The target is a tail assembly chaperone from unclassified Caudoviricetes.

Target sequence: MKTFTDEQVTEAIERVVADRGEDYVYDNGRNKKWEQGCFYASKDGESPSCVVGFVVNALNPEAFRKIVEVEIGGGASFDVQDALAYTDGELNISTEARRALQKAQDEQDGGKPWGDALASYKAVLGDSGALDDGQDDACDCGCLDVEP

Starting minibinder sequence: QSSMEMARKVLREILNLAENGRTREAQNLLHEKGKEATEHPKEYGKPFIKTMEEVHDRYYVKGEGSLKDIVRDVLQ

The predicted pose of the binder on its target:
């Protein structure tokens, strides 16, 4: 069972984006019209593919491998919430970090470069830590509807 | 039921998933139905195929915005 702080998750996604470049636009490499969007791993399962796949692998390669075992061979993948559940307790993060990663994945899938995905991750995570009077609980990103 | 009515029913299901933060499931449903319609064009009809392709292209190719916003717009 492994738990990571929001700071650890943030440092991981910052490194992932810095290593690939802020301008990188995700290509899942499958070249199939009806297989677009995030796959956590490459088709052969040998490497991470989408931004969240790289974050998971950076934090805990065993958690990454558990996700790959579920994803490999399929033409479809799953939300961050499901991916984390598939790790069987090997990657536990806050609800806020999960929502922030989901936002990054959504931006990536919609064709935004990884720099924008990182910025959206930070916006979601920052909103959860903003002043907690009632008006500030309204998430400005509005588009994020990730369940725990 | 008509091709267009079938398309709208699928779009409402996609929208429900996207609005509940289940974005990959919404994408997967779009992909599943787009693929099925392409493989069985007589069963689904051209309006259905074009509708799935419009959402796909606006989201993945044109980057117009979130999947839920695009589906809402197409449903109008």
């Amino acid at each position: 069972m492994k738990t990571f702080t929001d700071e650890q998750v943030t440092e991981a996604i910052e490194r992932v984006v810095a290593d690939r470049g802020e301008d990188y636009v995700y290509d899942n490499g499958r070249n199939k019209k009806w297989e677009q969007g995030c796959f956590y791993a490459s088709k052969d399962g040998e490497s991470p593919s989408c931004v969240v796949g790289f974050v998971v692998n950076a934090l805990n390669p065993e958690a990454f491998r558990k996700i790959v075992e579920v994803e490999i061979g399929g033409g479809a993948s799953f939300d961050v919430q499901d991916a984390l559940a598939y790790t069987d307790g090997e990657l536990n993060i806050s609800t806020e970090a999960r929502r922030a990663l989901q936002k990054a994945q959504d931006e990536q899938d919609g064709g935004k470069p990884w720099g924008d995905a990182l910025a959206s991750y930070k916006a979601v995570l920052g909103d959860s830590g903003a002043l907690d009077d009632g008006q500030d609980d309204a998430c400005d990103c509005g588009c994020l509807d990730v369940e725990p | 039921q008509s091709s267009m009515e079938m398309a709208r029913k699928v779009l409402r299901e996609i929208l429900n998933l996207a609005e509940n933060g289940r974005t990959r499931e919404a994408q997967n449903l779009l992909h599943e139905k787009g693929k099925e319609a392409t493989e069985h064009p007589k069963e689904y009809g051209k309006p259905f195929i074009k509708t799935m392709e419009e959402v796909h292209d606006r989201y993945y190719v044109k980057g117009e915005g979130s999947l839920k916003d695009i589906v809402r717009d197409v449903l109008q």

None of these binders has been made or assayed; all structures and binding effects are predictions.

The first variant carries L30->F in binder helix 2, where leucine grazes target W34. Its predicted binding is judged worse than that of the template, the best design so far. Phenylalanine rests against W34, but binder E53 leaves that ring and binder H56 loses its hydrogen bond to the target K33 backbone. Extra bulk probably unsettles these neighbors.

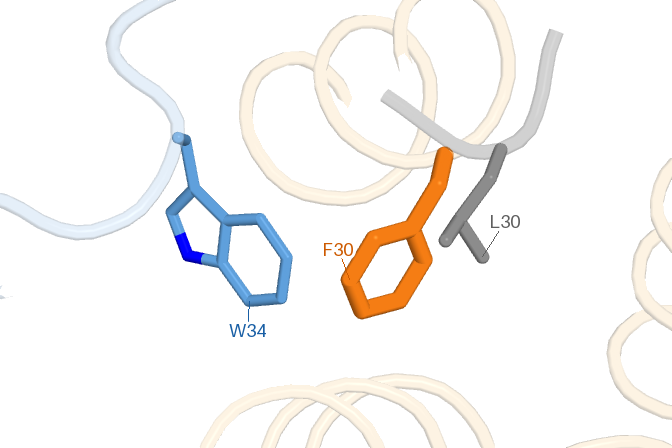
L30->F beside target W34, with the old side chain gray, the new one orange and the target blue. Each close-up shows one of several predicted models, with close polar atoms joined by dashes; only those that persist from model to model count as bonds in the text.

H56->Y replaces the helix 3 histidine that lies against target K33 and W34 and bonds to the K33 backbone. The variant performs worse than the template in the prediction. Tyrosine still touches both residues but bonds to target Q36 instead, apparently a poor exchange.

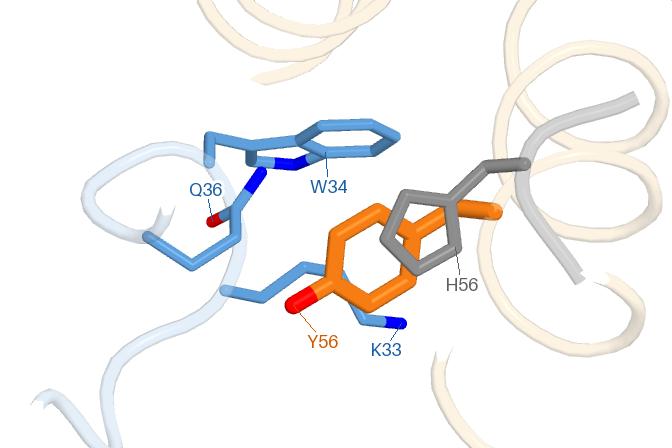
H56->Y with target K33, W34 and Q36.

E19->V removes a helix 1 charge that has no lasting contact with the target. Predicted binding worsens. Valine finds no partner either, and although binder R24 gains a hydrogen bond to target S77, the contacts do not explain the decline.

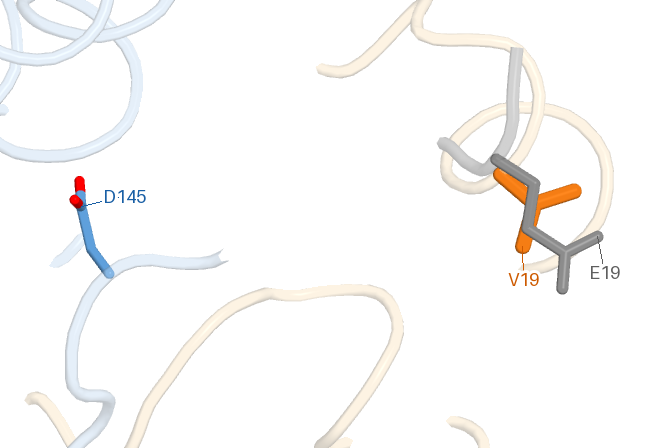
E19->V with target D145.

A18->Y enlarges a helix 1 residue outside the interface, while Y60->T removes a helix 3 ring that leans on target Q36. Modelled binding is judged far worse than the template's. No reliable complex emerges, so crowding at position 18 cannot be separated from lost contact at 60.

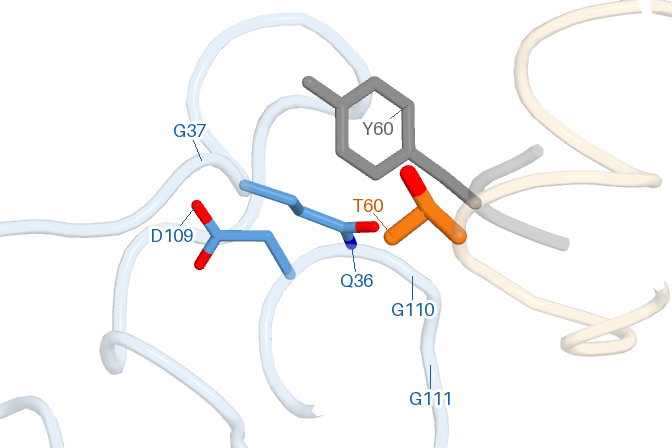
Y60->T with target Q36, G37, D109, G110 and G111.

E19->L puts a longer hydrophobic side chain in place of the unengaged helix 1 glutamate. The variant is predicted to perform worse than the template. Like valine, leucine makes no persistent target contact. Perhaps this position benefits from charge or polarity, but the interface offers no explanation.

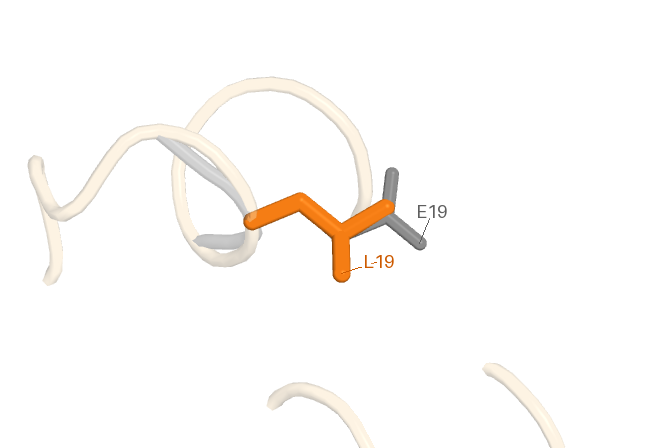
E19->L, with the old binder superimposed on the new pose.

R24->N shortens a helix 2 residue that bonds to the backbone of target Q36 and C38 and lies along G37, F78 and D79. Predicted binding holds, and the template is unchanged. Asparagine bonds to target S77, Q102, Q105 and the F78 backbone, a polar network that seems to compensate for the arginine's.

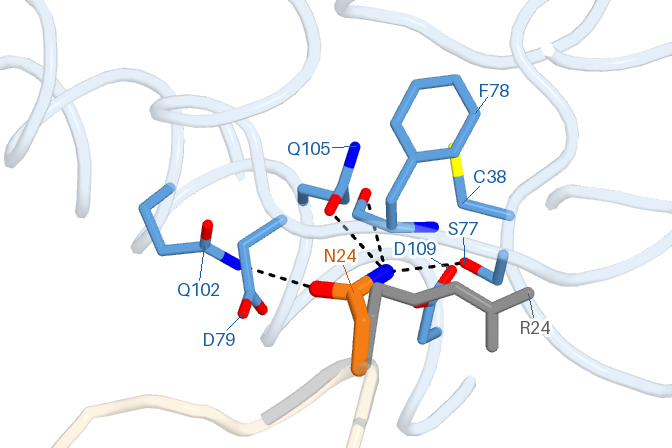
R24->N with target C38, S77, F78, D79, Q102 and Q105.

Y59->W alters a helix 3 tyrosine that covers target D109 and G110 and bonds to the D106 backbone. Computed binding is judged better, and this variant becomes the template. Tryptophan gives up the hydrogen bond but still covers both residues, suggesting that a broad ring suits the surface left open by glycine. Binder R24 also rearranges toward target S77 and Q105, which may contribute.

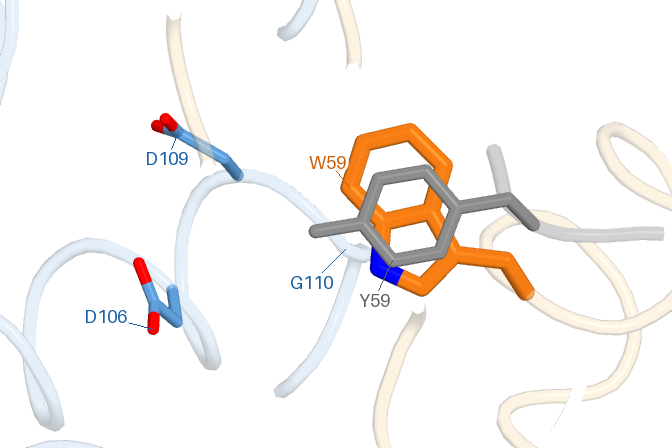
Y59->W with target D106, D109 and G110.

E25->Q neutralizes a helix 2 glutamate whose backbone bonds to target D79 and whose charge sits near that same acid. The variant performs worse than the template in the model. Glutamine only brushes target D82, and the backbone bond is gone. Any relief of repulsion apparently fails to repay that loss.

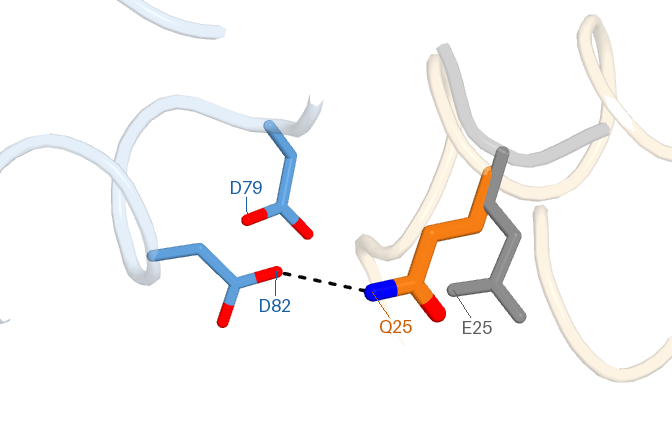
E25->Q with target D79 and D82.

R22->E reverses the charge of a binder loop residue in faint contact with target D79. Predicted binding worsens sharply, and the binder cannot be placed with confidence. Another carboxylate near D79 is plausibly repelled, though charge need not be the whole cause.

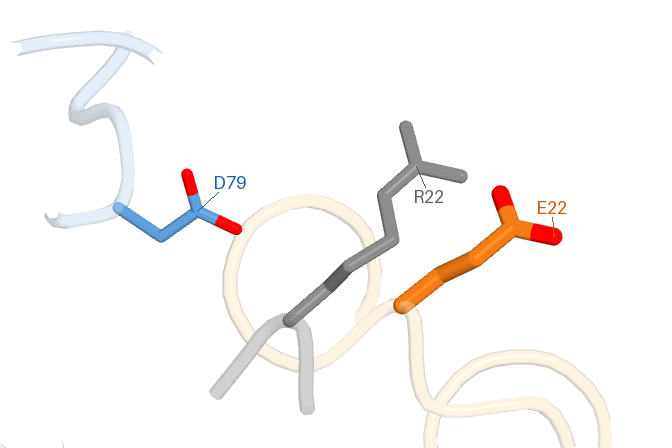
R22->E with target D79.

K35->H replaces a helix 2 lysine lying against target W34. Predicted binding is judged far below the template's. Histidine still meets W34, yet binder T23 loses its hold on target D106, and binder E25 its backbone bond to target D79. The shorter, stiffer side chain may reach W34 only by disturbing the other end of the helix.

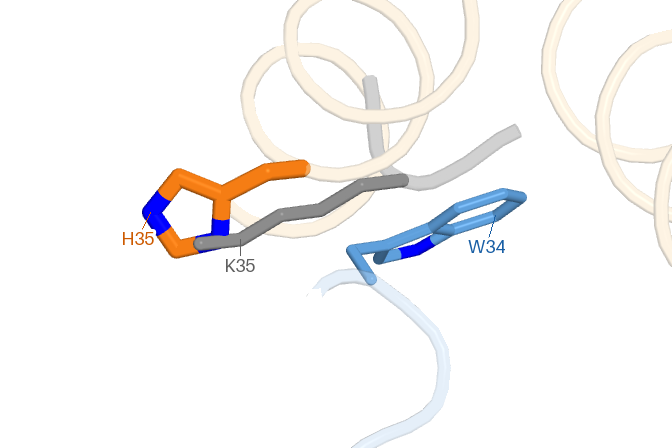
K35->H with target W34.

R22->K keeps the positive charge near target D79, and Y60->N removes a ring that in this template rests on target N28 and R30. The variant is expected to perform far worse than the template. It yields no trustworthy complex. Both variants lacking Y60 fare badly, hinting that the ring matters, but each carries a second mutation.

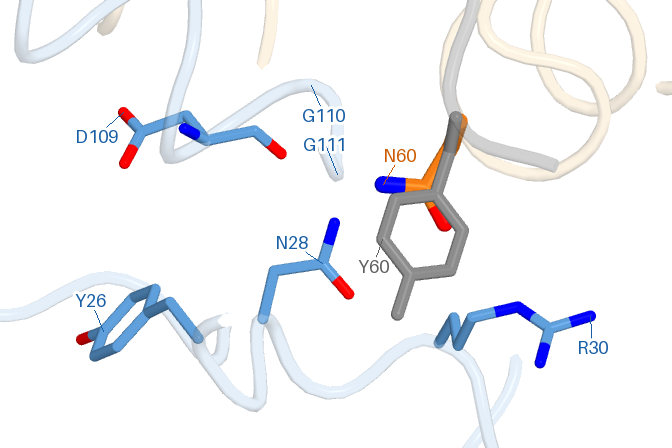
Y60->N with target Y26, N28 and R30, the variant superimposed on the earlier pose.

R24->Y replaces an arginine that now bonds to target S77 and forms a salt bridge with D109, while G34->Y enlarges a helix 2 glycine that skims target W34. Modelled binding worsens greatly, with no dependable placement. Two bulky rings may overcrowd the helix face, although neither can be blamed individually.

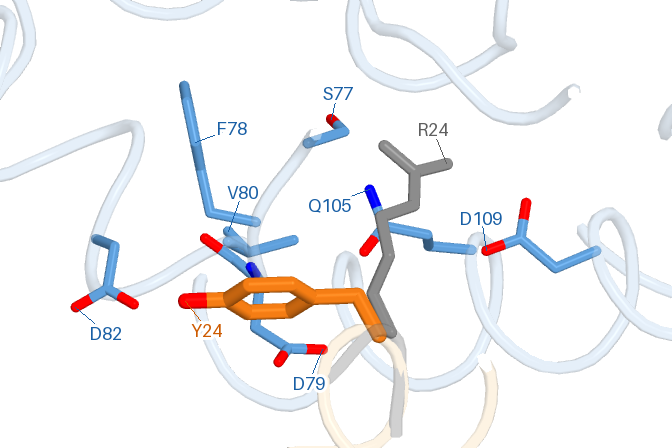
R24->Y with target S77, F78, D79 and D109, the variant superimposed on the earlier pose.

L30->Y changes the leucine that now sits against target W34. Computed binding is judged far worse than the template's. No credible complex is available to inspect, but together with the phenylalanine result, this suggests too little room for an aromatic ring.

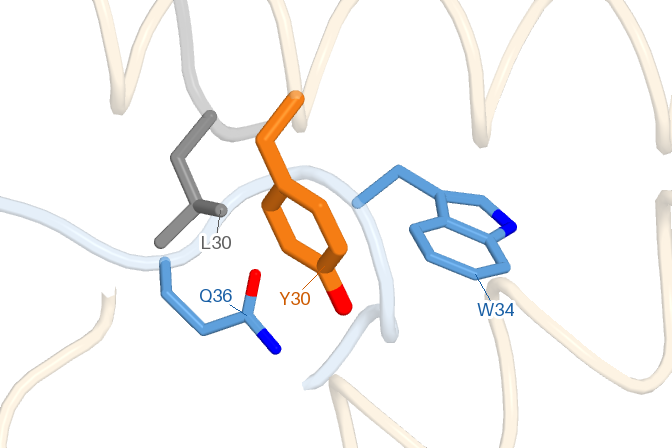
L30->Y with target W34 and Q36.

T23->R lengthens a helix 2 threonine that touches and hydrogen-bonds to target D106. The variant performs far worse than the template in the prediction. Arginine forms a salt bridge with D106, but binder Q27 loses its bond to target D109, and binder E25 its backbone bond to target D79. Accommodating the long side chain probably costs more than the ion pair returns.

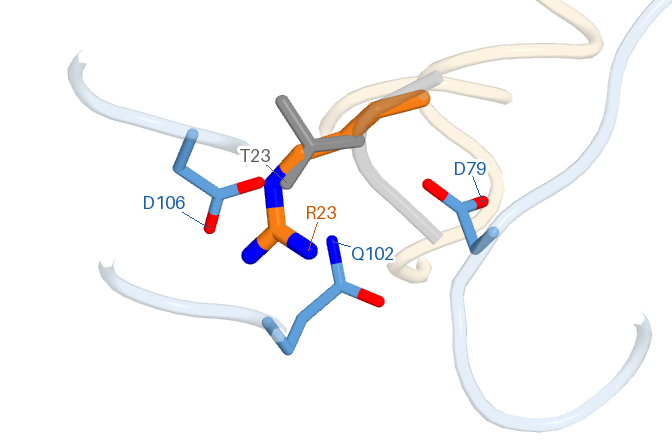
T23->R with target D79, Q102 and D106.

H31->N and K35->R change two helix 2 residues that flank target W34, the histidine also bonding to the target E35 backbone. Predicted binding improves, and both mutations enter the template. Both new residues touch W34, and asparagine bonds to the target Q36 backbone. The binder shifts, giving up backbone bonds to target D79 while gaining bonds to target K33, C38 and S77. This seating may fit better, but the credit belongs to the pair.

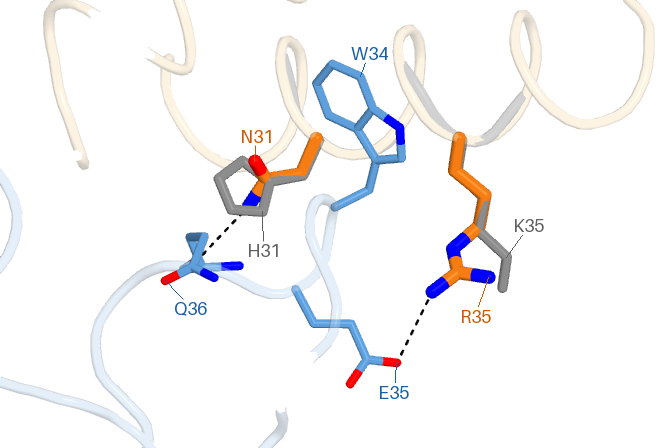
H31->N and K35->R with target W34, E35 and Q36, the old binder superimposed on the new pose.

R24->K replaces an arginine that bonds to target S77 and the C38 backbone and pairs with D109. Predicted binding is judged better, making this variant the template. Lysine keeps the C38 bond and lies along target S77, F78 and D79, without the salt bridge. Since asparagine was also tolerated, a compact polar tip may matter more here than that ion pair.

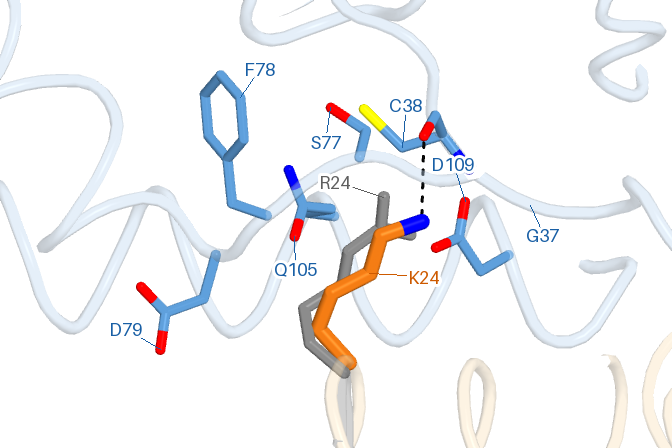
R24->K with target C38, S77, F78, D79 and D109.

N31->H restores histidine where asparagine touches target W34 and bonds to the Q36 backbone, and M52->F replaces a helix 3 methionine that also meets W34. The variant is predicted to perform far worse than the template, and its placement is uncertain. Earlier templates accommodated histidine, so crowding by phenylalanine is a reasonable but untested suspicion.

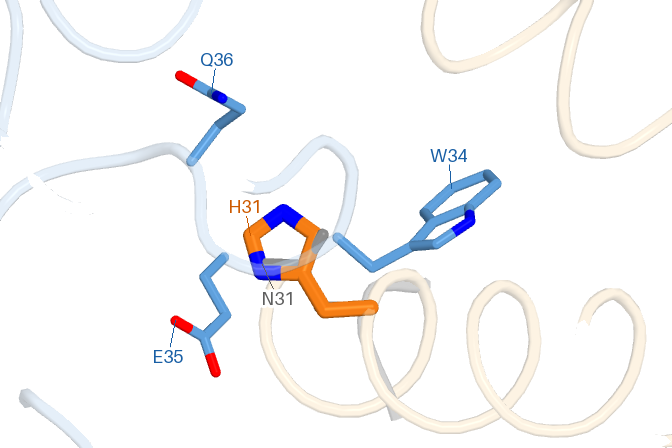
N31->H with target W34, E35 and Q36.

L30->T and N31->T replace the leucine at the edge of target W34 and the asparagine bonded to target Q36. Computed binding worsens severely, leaving no reliable complex. Adjacent beta-branched residues could destabilize helix 2, and threonine may not reach Q36; their effects cannot be separated.

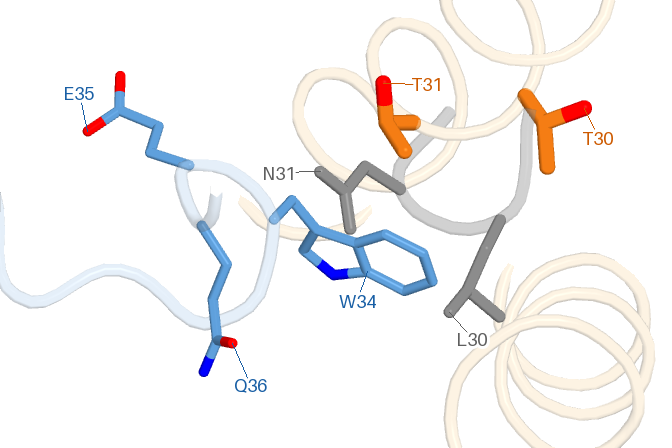
L30->T and N31->T with target W34, E35 and Q36.

N31->I removes the amide that bonds to target Q36, while E53->D shortens a helix 3 glutamate that touches target W34 and forms a salt bridge with K33. Predicted binding is judged far worse than the template's. No convincing arrangement is found. Isoleucine's side chain cannot hydrogen-bond and aspartate may fall short of K33, so either could be responsible.

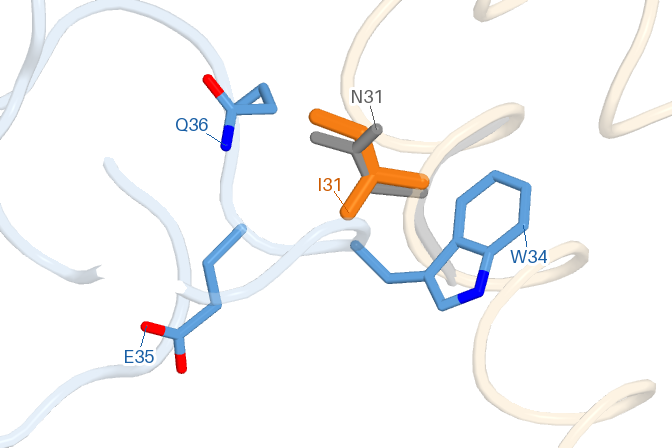
N31->I with target W34, E35 and Q36, the variant superimposed on the earlier pose.

The best design combines R24->K, H31->N, K35->R and Y59->W. It is predicted to bind far better than the starting minibinder, through a confidently modelled interface.

Final sequence: QSSMEMARKVLREILNLAENGRTKEAQNLLNEKGREATEHPKEYGKPFIKTMEEVHDRWYVKGEGSLKDIVRDVLQ

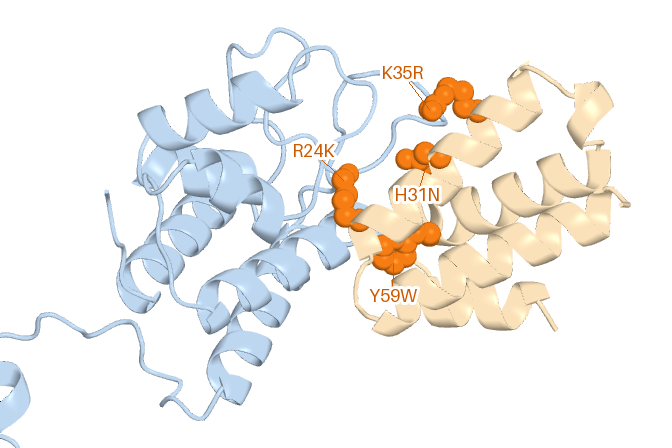
The final complex, with the target pale blue, the binder pale orange and the side chains that differ from the start as orange spheres.

The predictions favor a binder that surrounds target W34 without crowding it. Binder N31, R35, M52, E53 and H56 all meet this ring, with leucine at 30 close by. The preferred combination has a small amide at 31 bonding to the target Q36 backbone and a long, flexible cation at 35, while glutamate at 53 and histidine at 56 engage the charge and backbone of target K33.

Along target D106 to G110, the predictions favor modest neutral hydrogen-bonding groups, binder T23 and Q27, and a broad aromatic ring at 59. Binder position 24, between target C38 and the S77 to D79 loop, takes a polar side chain, with lysine doing best. Binder E19, R22, E25 and Y60 are best retained, though the evidence for Y60 comes only from paired mutations.

The models disfavor aromatic rings at binder position 30, hydrophobic residues at 19, glutamate at 22, arginine at 23, histidine at 35 and tyrosine at 56. Against this target, a new contact or salt bridge is not expected to help by itself, because it can displace the hydrogen bonds around it.